Client: The target is bacterial S-adenosylmethionine decarboxylase proenzyme: MEKVKRYHLTLNFYGCDSRQLDDANLFYKILNEMPEKIGMKKLILPYVIQGIYYPGVTGFVIIETSHLSFHSFSHTGQLMFDLFSCQPYDSNKIEEELVSIFLPQKVTRNFIESE

The starting nanobody is: QVQLVETGGGLVQAGGSLRLSCVASGGSLSTGRSGWFRQAPGKERDFVAGIYGSKGETYYQDSVKGRFTISRDNAKNTVYLQMNSLKPEDTAVYYCKAEFRDPKNPGEYEIVWGRGTLVTVSS

A model of the two together, with the target as the first chain:
């Protein structure tokens, strides 16, 4: 029986600009455009929610056998990114694209391939 | 304190070549990720090329593949960007980026940017 392989990138960015981390339109744009950039098709429009009691944005989009999400904490300058996919993608290029947008001061990363 | 200093920018005719250099001080480039980004006026900063890890695997944005070459000289603690067949759309401020392990927090990498060097490609 053929096994399906998982490709899972997690990133934490630190020291991001709080104005960007509160910009729900920016996150919607990224979630809307990134699936095509990685050769994948969205199954829904992105959902993006602006925090009311805590500054930050939460957003996600469902892709065929995949999902992509952001959680930002604009009061600390932290951004969390998660791309779970059953299709391969270039995790280094995705990270560099996000770095060019958010210009973080520090990063942590984890990339797991499993089946 | 780690610093990155870019040199080699300037004015060049379309079809010409330039070589950018980025010298690091206060930290080693030999095992980490480093690379070049560029920012044209009114545009977001874009990834151009990267050189990662001790083996020096290279990655390029599609628009520069075949025209630009990234390399690293570990003895000089320097990353280079050889830019050939330059086009007016390559006009931008070019920034060196490198990351360095946080010795107190394994798994965290500090990102350091240079001040940038201007490349202008005239038609």
């Amino acid at each position: 029986m053929e096994k399906v392989k998982r490709y899972h990138l997690t990133l934490n960015f630190y020291g991001c600009d709080s104005r960007q981390l509160d910009d729900a339109n920016l996150f919607y744009k990224i979630l809307n455009e990134m699936p095509e950039k990685i050769g994948m098709k969205k199954l829904i429009l992105p959902y993006v929610i602006q925090g009311i009691y805590y500054p930050g944005v939460t957003g996600f989009v469902i892709i065929e056998t995949s999902h992509l999400s952001f959680h930002s904490f604009s009061h600390t300058g932290q951004l969390m990114f998660d791309l779970f996919s059953c299709q391969p993608y270039d995790s280094n290029k995705i990270e560099e694209e996000l770095v060019s947008i958010f210009l973080p001061q520090k990063v942590t990363r984890n990339f797991i391939e499993s089946e | 304190q780690v610093q990155l200093v870019e040199t080699g920018g300037g004015l060049v005719q379309a079809g010409g070549s330039l070589r950018l250099s980025c010298v690091a001080s206060g930290g080693s480039l030999s095992t980490g990720r480093s690379g070049w980004f560029r920012q044209a006026p009114g545009k977001e900063r874009d990834f151009v090329a990267g050189i990662y890890g001790s083996k020096g695997e290279t990655y390029y944005q599609d628009s520069v593949k075949g025209r630009f070459t990234i390399s690293r000289d570990n003895a000089k603690n320097t990353v280079y960007l050889q830019m050939n067949s330059l086009k007016p759309e390559d006009t931008a401020v070019y920034y060196c980026k490198a990351e360095f392990r946080d010795p107190k927090n394994p798994g965290e990498y500090e990102i350091v940017w240079g001040r940038g060097t201007l490349v202008t490609v005239s038609s």

Consultant: Every structure and outcome here is computed, and none comes from measurement.

Client: With residues numbered sequentially along each chain, the first trial is Arg33Gly + Tyr52Val + Gly107Leu in the nanobody. What happens?

Consultant: Arg33, in CDR1, hydrogen-bonds to target Asn92, forms a salt bridge with target Glu95 and lies against target Arg109. Tyr52, in CDR2, contacts target Asn92 and Glu96, while Gly107, in CDR3, grazes a target strand. The variant comes out far behind in the prediction. Leu107 gains a backbone hydrogen bond to target Arg109, but Gly33 and Val52 offer almost no contact, and binder Glu99 and Asp102 lose their salt bridges. Those polar losses probably outweigh the gain.

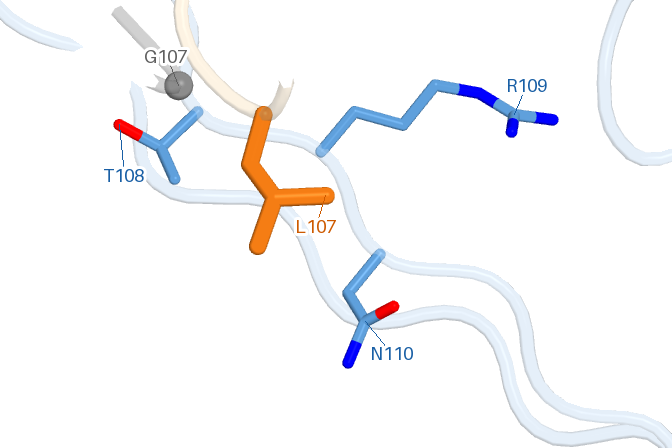
Gly107Leu, with the old residue in gray, the new in orange, and target Thr108, Arg109 and Asn110 in blue. Dashes in these pictures mark polar contacts in a single prediction; only those that persist from model to model count as bonds in the text.

Client: What about Tyr109Phe + Glu110Asp, both in CDR3?

Consultant: Tyr109 pairs backbone to backbone with target Val107, and Glu110 makes a salt bridge with target Lys106. The pair is predicted to be beneficial and enters the working design. Phe109 and Asp110 keep the same interactions, so the contacts explain neither the gain nor which mutation supplies it.

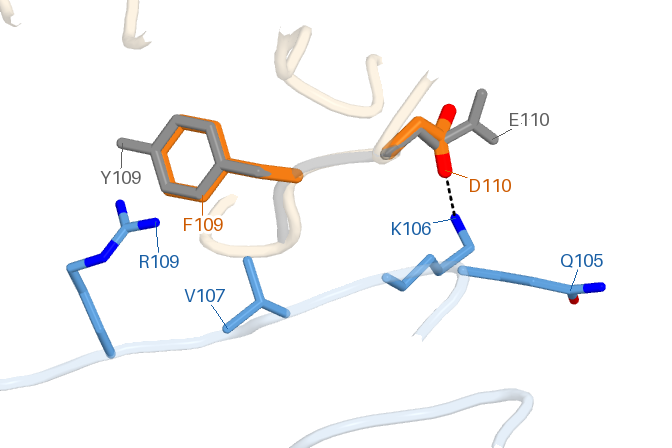
Tyr109Phe + Glu110Asp beside target Gln105, Lys106, Val107 and Arg109.

Client: How does Arg33Gly + Asp110Glu + Ile111Pro fare?

Consultant: Arg33 bonds to target Asn92 and Glu95, and Asp110 to target Lys106. Ile111, in CDR3, rests on target Pro104 and Val107 and pairs with the backbone of target Gln105. This set is expected to hurt badly. No reliable binding arrangement emerges. Proline lacks the amide hydrogen used in strand pairing, which may compound the loss of Arg33.

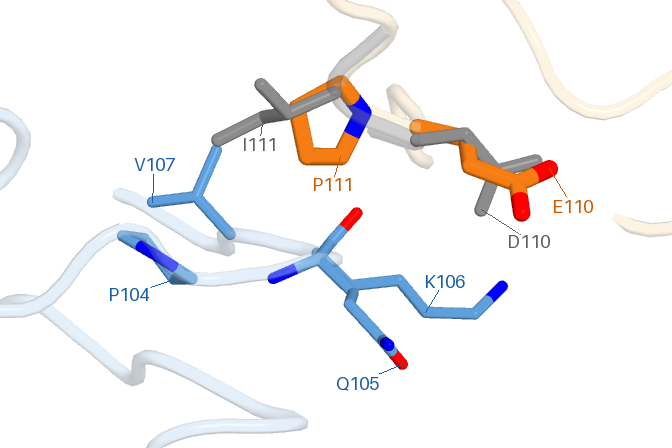
Ile111Pro + Asp110Glu overlaid on the earlier design's pose, with target Pro104 through Val107.

Client: And Tyr52Glu + Arg101Pro + Gly107Asn?

Consultant: Tyr52 lies against target Asn92 and Glu96, hydrogen-bonding to the latter. In CDR3, Arg101 has no lasting contact and Gly107 only brushes the target. This trial comes out ahead in the prediction, and all three mutations join the working design. Glu52 hydrogen-bonds to target Asn92, while binder Tyr59 switches its hydrogen bond from that residue to target Glu96. This exchange may suit the target helix, or Pro101 may stiffen the loop; Asn107 still makes little contact. Their effects cannot be separated.

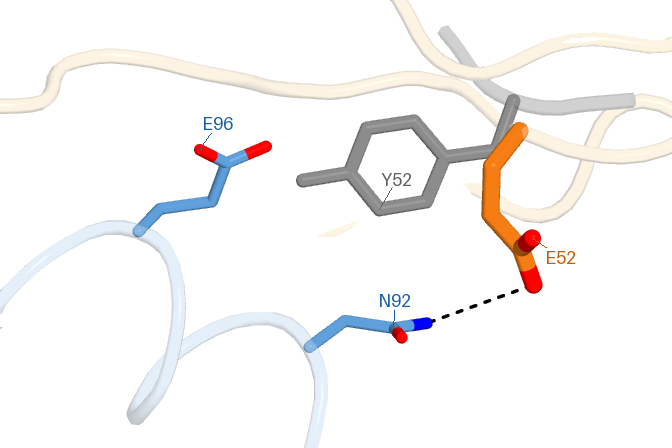
Tyr52Glu with target Asn92 and Glu96.

Client: What comes of Arg33Tyr + Tyr59Gly + Phe109Tyr?

Consultant: Arg33 and CDR2's Tyr59 together cover Asn92, Glu95 and Glu96 on the target helix, and Phe109 pairs with target Val107. The combination is predicted to be highly damaging. Tyr33 and Gly59 lose hold, the nanobody shifts, and its framework Phe37 leaves the helix. Tyr109 bonds to target Glu95, and Asn107 to target Arg109 and Asn110, but these apparently cannot replace the lost grip.

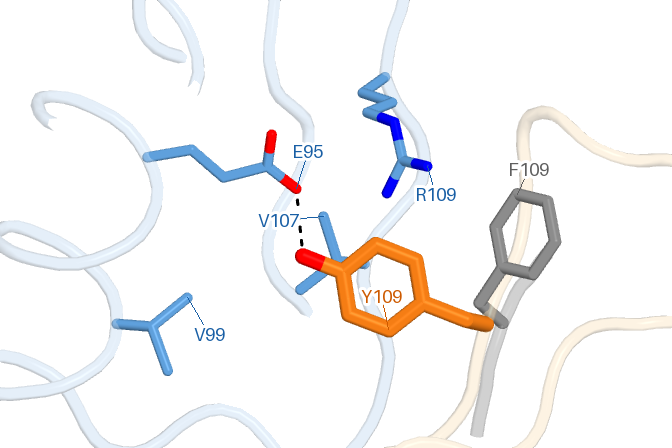
Phe109Tyr among target Glu95, Val99, Val107 and Arg109.

Client: Suppose it is Arg33Asn + Tyr59Ala + Phe109Tyr?

Consultant: The same helix contacts and backbone pairing are at stake. This version falls far behind in the prediction. Neither Asn33 nor Ala59 holds the target, Tyr109 again reaches target Glu95, and the pose moves. Binder Phe37 loses packing, and framework Asp62 loses its salt bridge to target Lys93. The shorter side chains probably cannot anchor the helix.

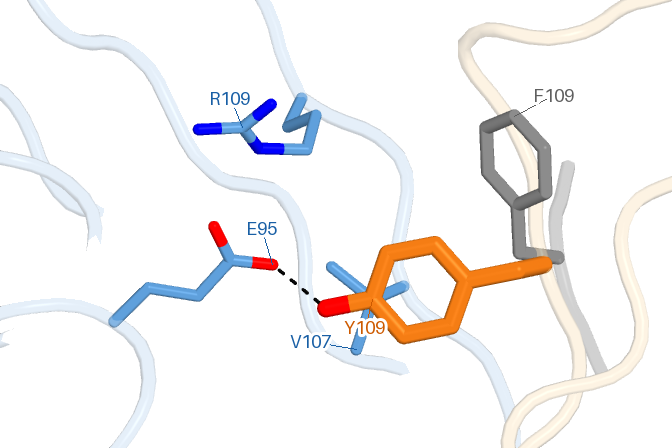
Phe109Tyr near target Glu95, Val107 and Arg109.

Client: What does Arg33Tyr + Glu57Pro do?

Consultant: Arg33 supplies the salt bridge to target Glu95, whereas Glu57, in CDR2, only skims target Asn92. The pair is predicted to be strongly deleterious. Tyr33 hydrogen-bonds to target Glu96, and binder Tyr59 loses its contacts there. A neutral ring seems a poor substitute for a positive charge, though proline could also strain CDR2.

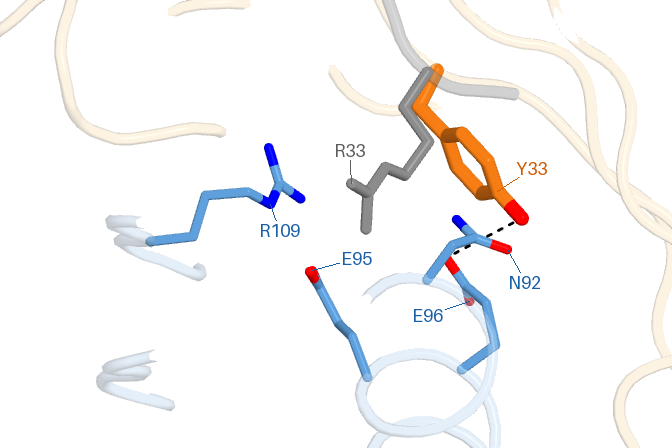
Arg33Tyr with target Asn92, Glu95, Glu96 and Arg109.

Client: How about Tyr59Asp + Asp110Thr?

Consultant: Tyr59 sits on target Asn92 and Glu96, and Asp110 pairs with the charge of target Lys106. The variant comes out behind in the prediction. Asp59 gives up the ring's contacts and sits near target Asp90, while Thr110 loses the salt bridge. Repulsion and lost contacts could both contribute.

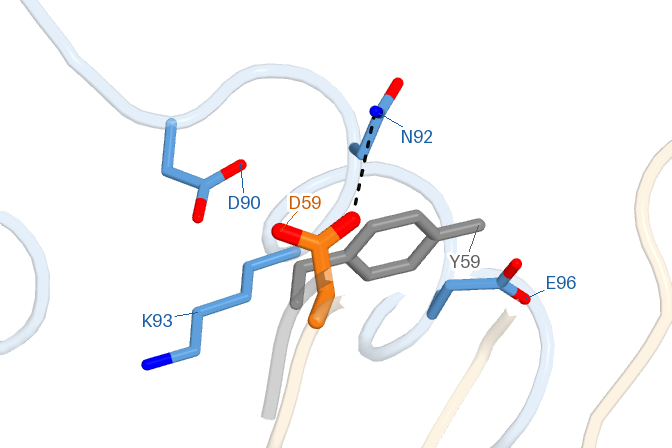
Tyr59Asp beside target Asp90, Asn92, Lys93 and Glu96.

Client: Where does Lys97Trp + Glu99Leu + Phe109Trp land?

Consultant: In CDR3, Lys97 forms a salt bridge with target Glu96, Glu99 forms another with target Arg109, and Phe109 pairs with target Val107. These mutations are expected to hurt severely. The nanobody cannot be placed with confidence, so its new contacts are unknown. Replacing two charged partners with hydrophobic groups, while adding bulk, plausibly mismatches this polar surface.

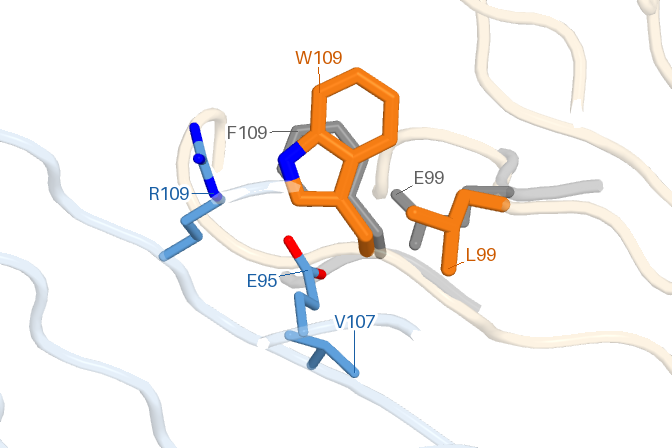
Phe109Trp + Glu99Leu with target Glu95, Val107 and Arg109.

Client: And Arg33Lys + Tyr59Trp + Phe109Lys?

Consultant: Arg33 bonds to target Asn92 and Glu95, Tyr59 to target Glu96, and Phe109 to the backbone of target Val107. The set is predicted to be deleterious. Lys33 forms salt bridges with both target glutamates but lacks arginine's packing, Trp59 packs without the hydrogen bond, and Lys109 keeps the backbone pairing. Shape and hydrogen bonding may matter alongside charge, although no mutation is isolated.

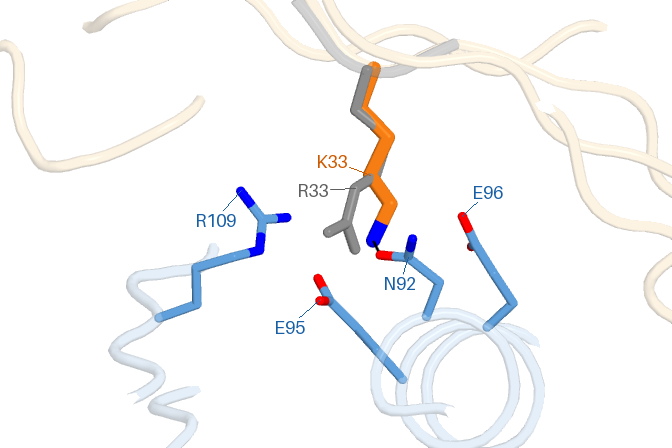
Arg33Lys near target Asn92, Glu95, Glu96 and Arg109.

Client: What follows from Asp110Glu + Ile111Leu?

Consultant: Asp110 pairs with target Lys106, and Ile111 nestles against target Pro104, Gln105 and Val107. The changes are predicted to be neutral, so the working design stands. Glu110 keeps the salt bridge, and Leu111 keeps the backbone bond while leaning on target Val99 and Val107. Preserving those interactions is probably enough.

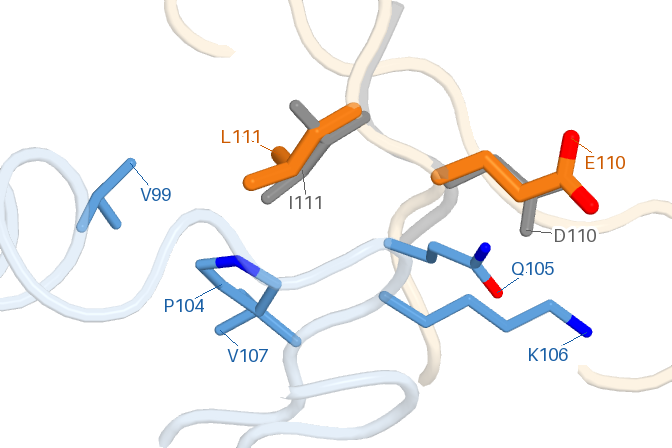
Ile111Leu + Asp110Glu with target Val99 and Pro104 through Val107.

Client: What about Arg33Glu + Glu108Tyr?

Consultant: Arg33 pairs with target Glu95. Glu108, in CDR3, forms a salt bridge with target Lys106 and touches target Thr108. This trial comes out far behind in the prediction. Glu33 faces the like charges of target Glu95 and Glu96, while Tyr108 trades the salt bridge for contact with target Tyr14. The charge reversal is the likelier cause.

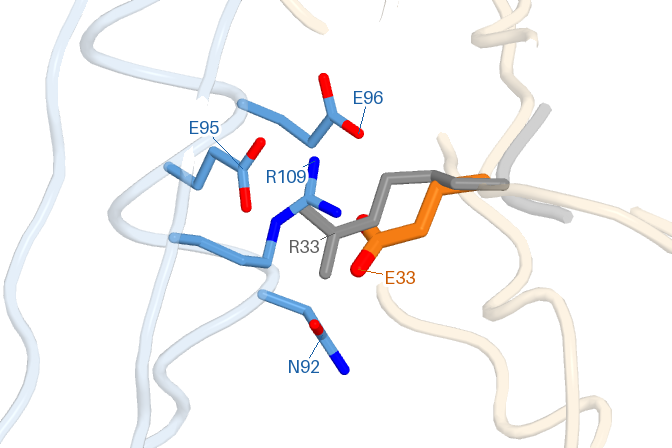
Arg33Glu beside target Asn92, Glu95, Glu96 and Arg109.

Client: How does Glu108Met + Phe109Tyr compare?

Consultant: Glu108 contacts target Lys106 and Thr108, and Phe109 bonds to the backbone between them. The pair is predicted to be tolerated, with no clear gain, and is not carried forward. Met108 lies against target Tyr14, Lys106 and Thr108, and Tyr109 retains the backbone bond. The added packing may offset the missing salt bridge.

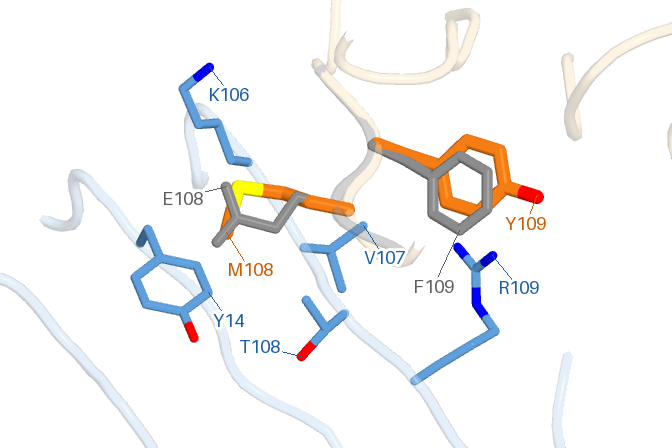
Glu108Met + Phe109Tyr with target Tyr14 and Lys106 through Arg109.

Client: And Tyr59Ile + Lys97Leu + Asp110Glu?

Consultant: Tyr59 and Lys97 both engage target Glu96, by hydrogen bond and salt bridge respectively, while Asp110 pairs with target Lys106. The trio is predicted to be very damaging. Ile59 touches only target Asn92, Leu97 just grazes target Val99, and Glu110 keeps the salt bridge. Depriving target Glu96 of two polar partners probably explains the drop.

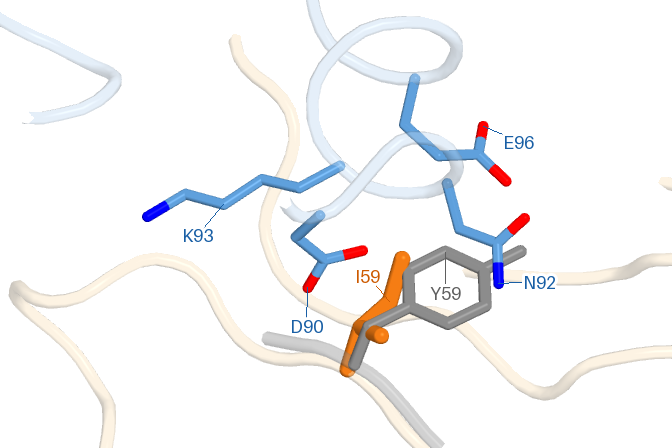
Tyr59Ile near target Asp90, Asn92, Lys93 and Glu96.

Client: What is the effect of Glu57Ser + Asp102Asn?

Consultant: Glu57 scarcely reaches target Asn92, and Asp102, in CDR3, forms a salt bridge with target Lys106. The variant comes out about level in the prediction, leaving the working design unchanged. Ser57 has no stable contact, and both Asn102 and binder Asp110 are left without salt bridges to that lysine. Binder Glu108 still engages it, suggesting some redundancy among the acids.

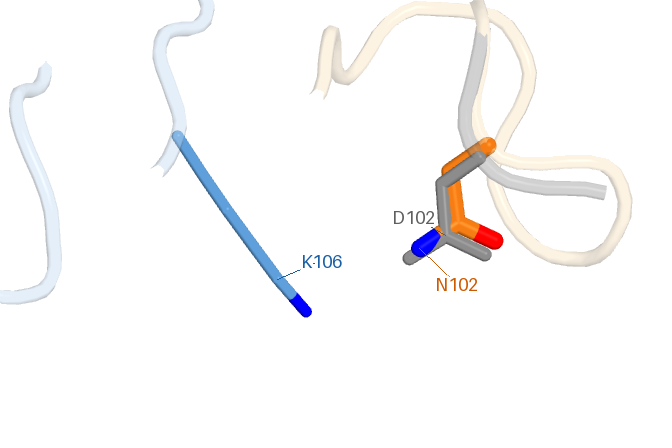
Asp102Asn with target Lys106.

Client: What happens with Glu57Asp + Glu99Arg + Phe109Tyr?

Consultant: Glu57 skims target Asn92, and Phe109 pairs with target Val107. Glu99 bridges to target Arg109 but also sits near target Glu95 and Glu96. The combination is expected to hurt greatly. Arg99 forms salt bridges with both glutamates, Tyr109 bonds to target Glu95, and Asp57 makes no lasting contact. However, the bridge to target Arg109 goes, and binder Phe37 lifts off target Glu96 and Val99. The new charge pairs may come at the expense of the overall fit.

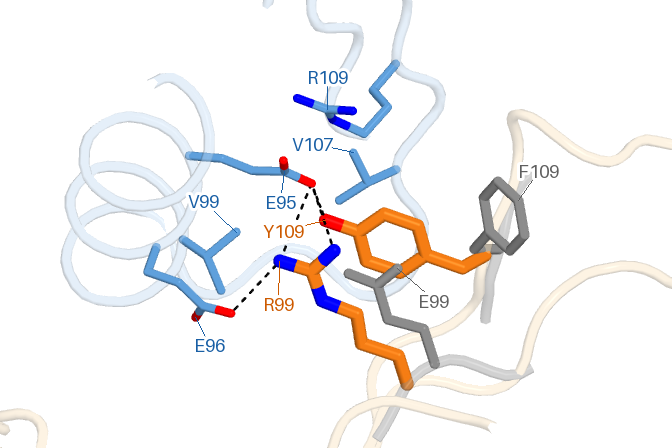
Phe109Tyr + Glu99Arg among target Glu95, Glu96, Val99, Val107 and Arg109.

Client: How about Arg33Ser + Ile111Val?

Consultant: Arg33 spans target Asn92, Glu95 and Arg109, and Ile111 rests on target Pro104, Gln105 and Val107. This pair comes out behind in the prediction. Val111 keeps the backbone bond and still packs along the strand, whereas Ser33 holds nothing, so losing arginine is probably the main cost.

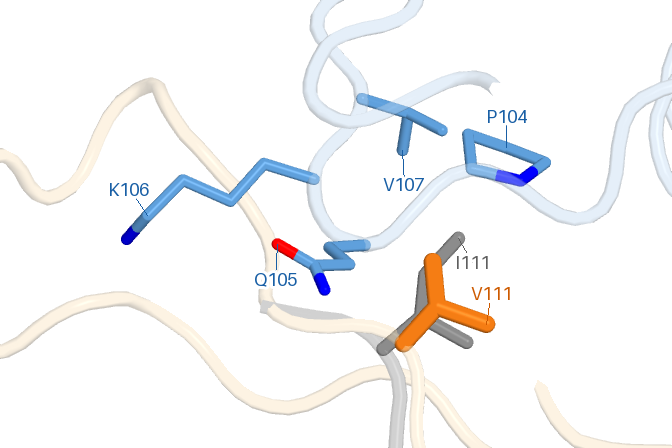
Ile111Val beside target Pro104, Gln105, Lys106 and Val107.

Client: And Tyr59Arg + Glu108Met + Phe109His?

Consultant: Tyr59 covers target Asn92 and Glu96, Glu108 pairs with target Lys106, and Phe109 with target Val107. The set is predicted to be damaging. Arg59 gains a salt bridge to target Glu96, Met108 reaches target Tyr14, and His109 hydrogen-bonds to target Arg109. Yet the salt bridge at binder position 108 disappears, as does that between binder Asp62 and target Lys93. Arginine may disturb the nearby charge network, though the contacts do not settle the cause.

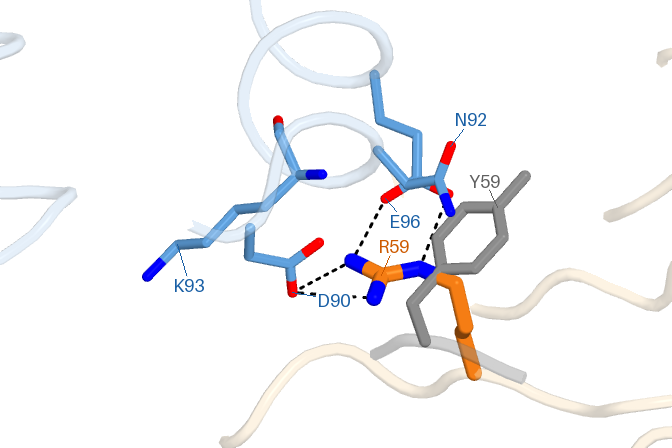
Tyr59Arg with target Asp90, Asn92, Lys93 and Glu96.

Client: Which design is best overall?

Consultant: The one carrying Tyr52Glu + Arg101Pro + Gly107Asn + Tyr109Phe + Glu110Asp. It comes out far ahead of the start in the prediction, with a confidently modelled interface. Its sequence is: QVQLVETGGGLVQAGGSLRLSCVASGGSLSTGRSGWFRQAPGKERDFVAGIEGSKGETYYQDSVKGRFTISRDNAKNTVYLQMNSLKPEDTAVYYCKAEFPDPKNPNEFDIVWGRGTLVTVSS

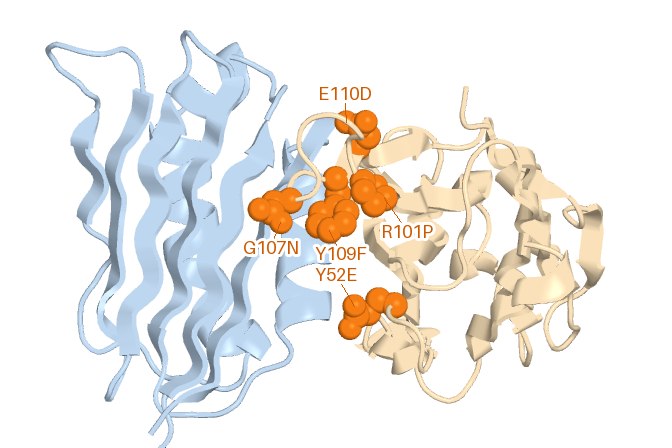
The whole final complex, with the target pale blue, the binder pale orange and side chains that differ from the start as orange spheres.

Client: So what does this target want from a binder?

Consultant: The predictions favor holding its helix and neighboring strand together. At the helix, they favor a long, positive Arg33 for target Glu95, a positive Lys97 and a hydrogen-bonding aromatic Tyr59 for target Glu96, and a polar Glu52 for target Asn92. The binder's framework, never mutated here, adds aromatic packing through Phe37, Phe47 and Trp113, and a salt bridge through Asp62.

Along the strand, they favor backbone pairing from binder Phe109 and an aliphatic isoleucine or leucine at 111, with acidic Glu99 facing target Arg109. Acids at binder positions 102, 108 and 110 surround target Lys106, though not all seem necessary.

The predictions argue against replacing binder Arg33 or Tyr59, making Lys97 hydrophobic, removing the negative charge at 99, or putting proline at 111, though each lesson comes from combined mutations. Extra strand bonds are not expected to compensate for a loosened grip on the helix.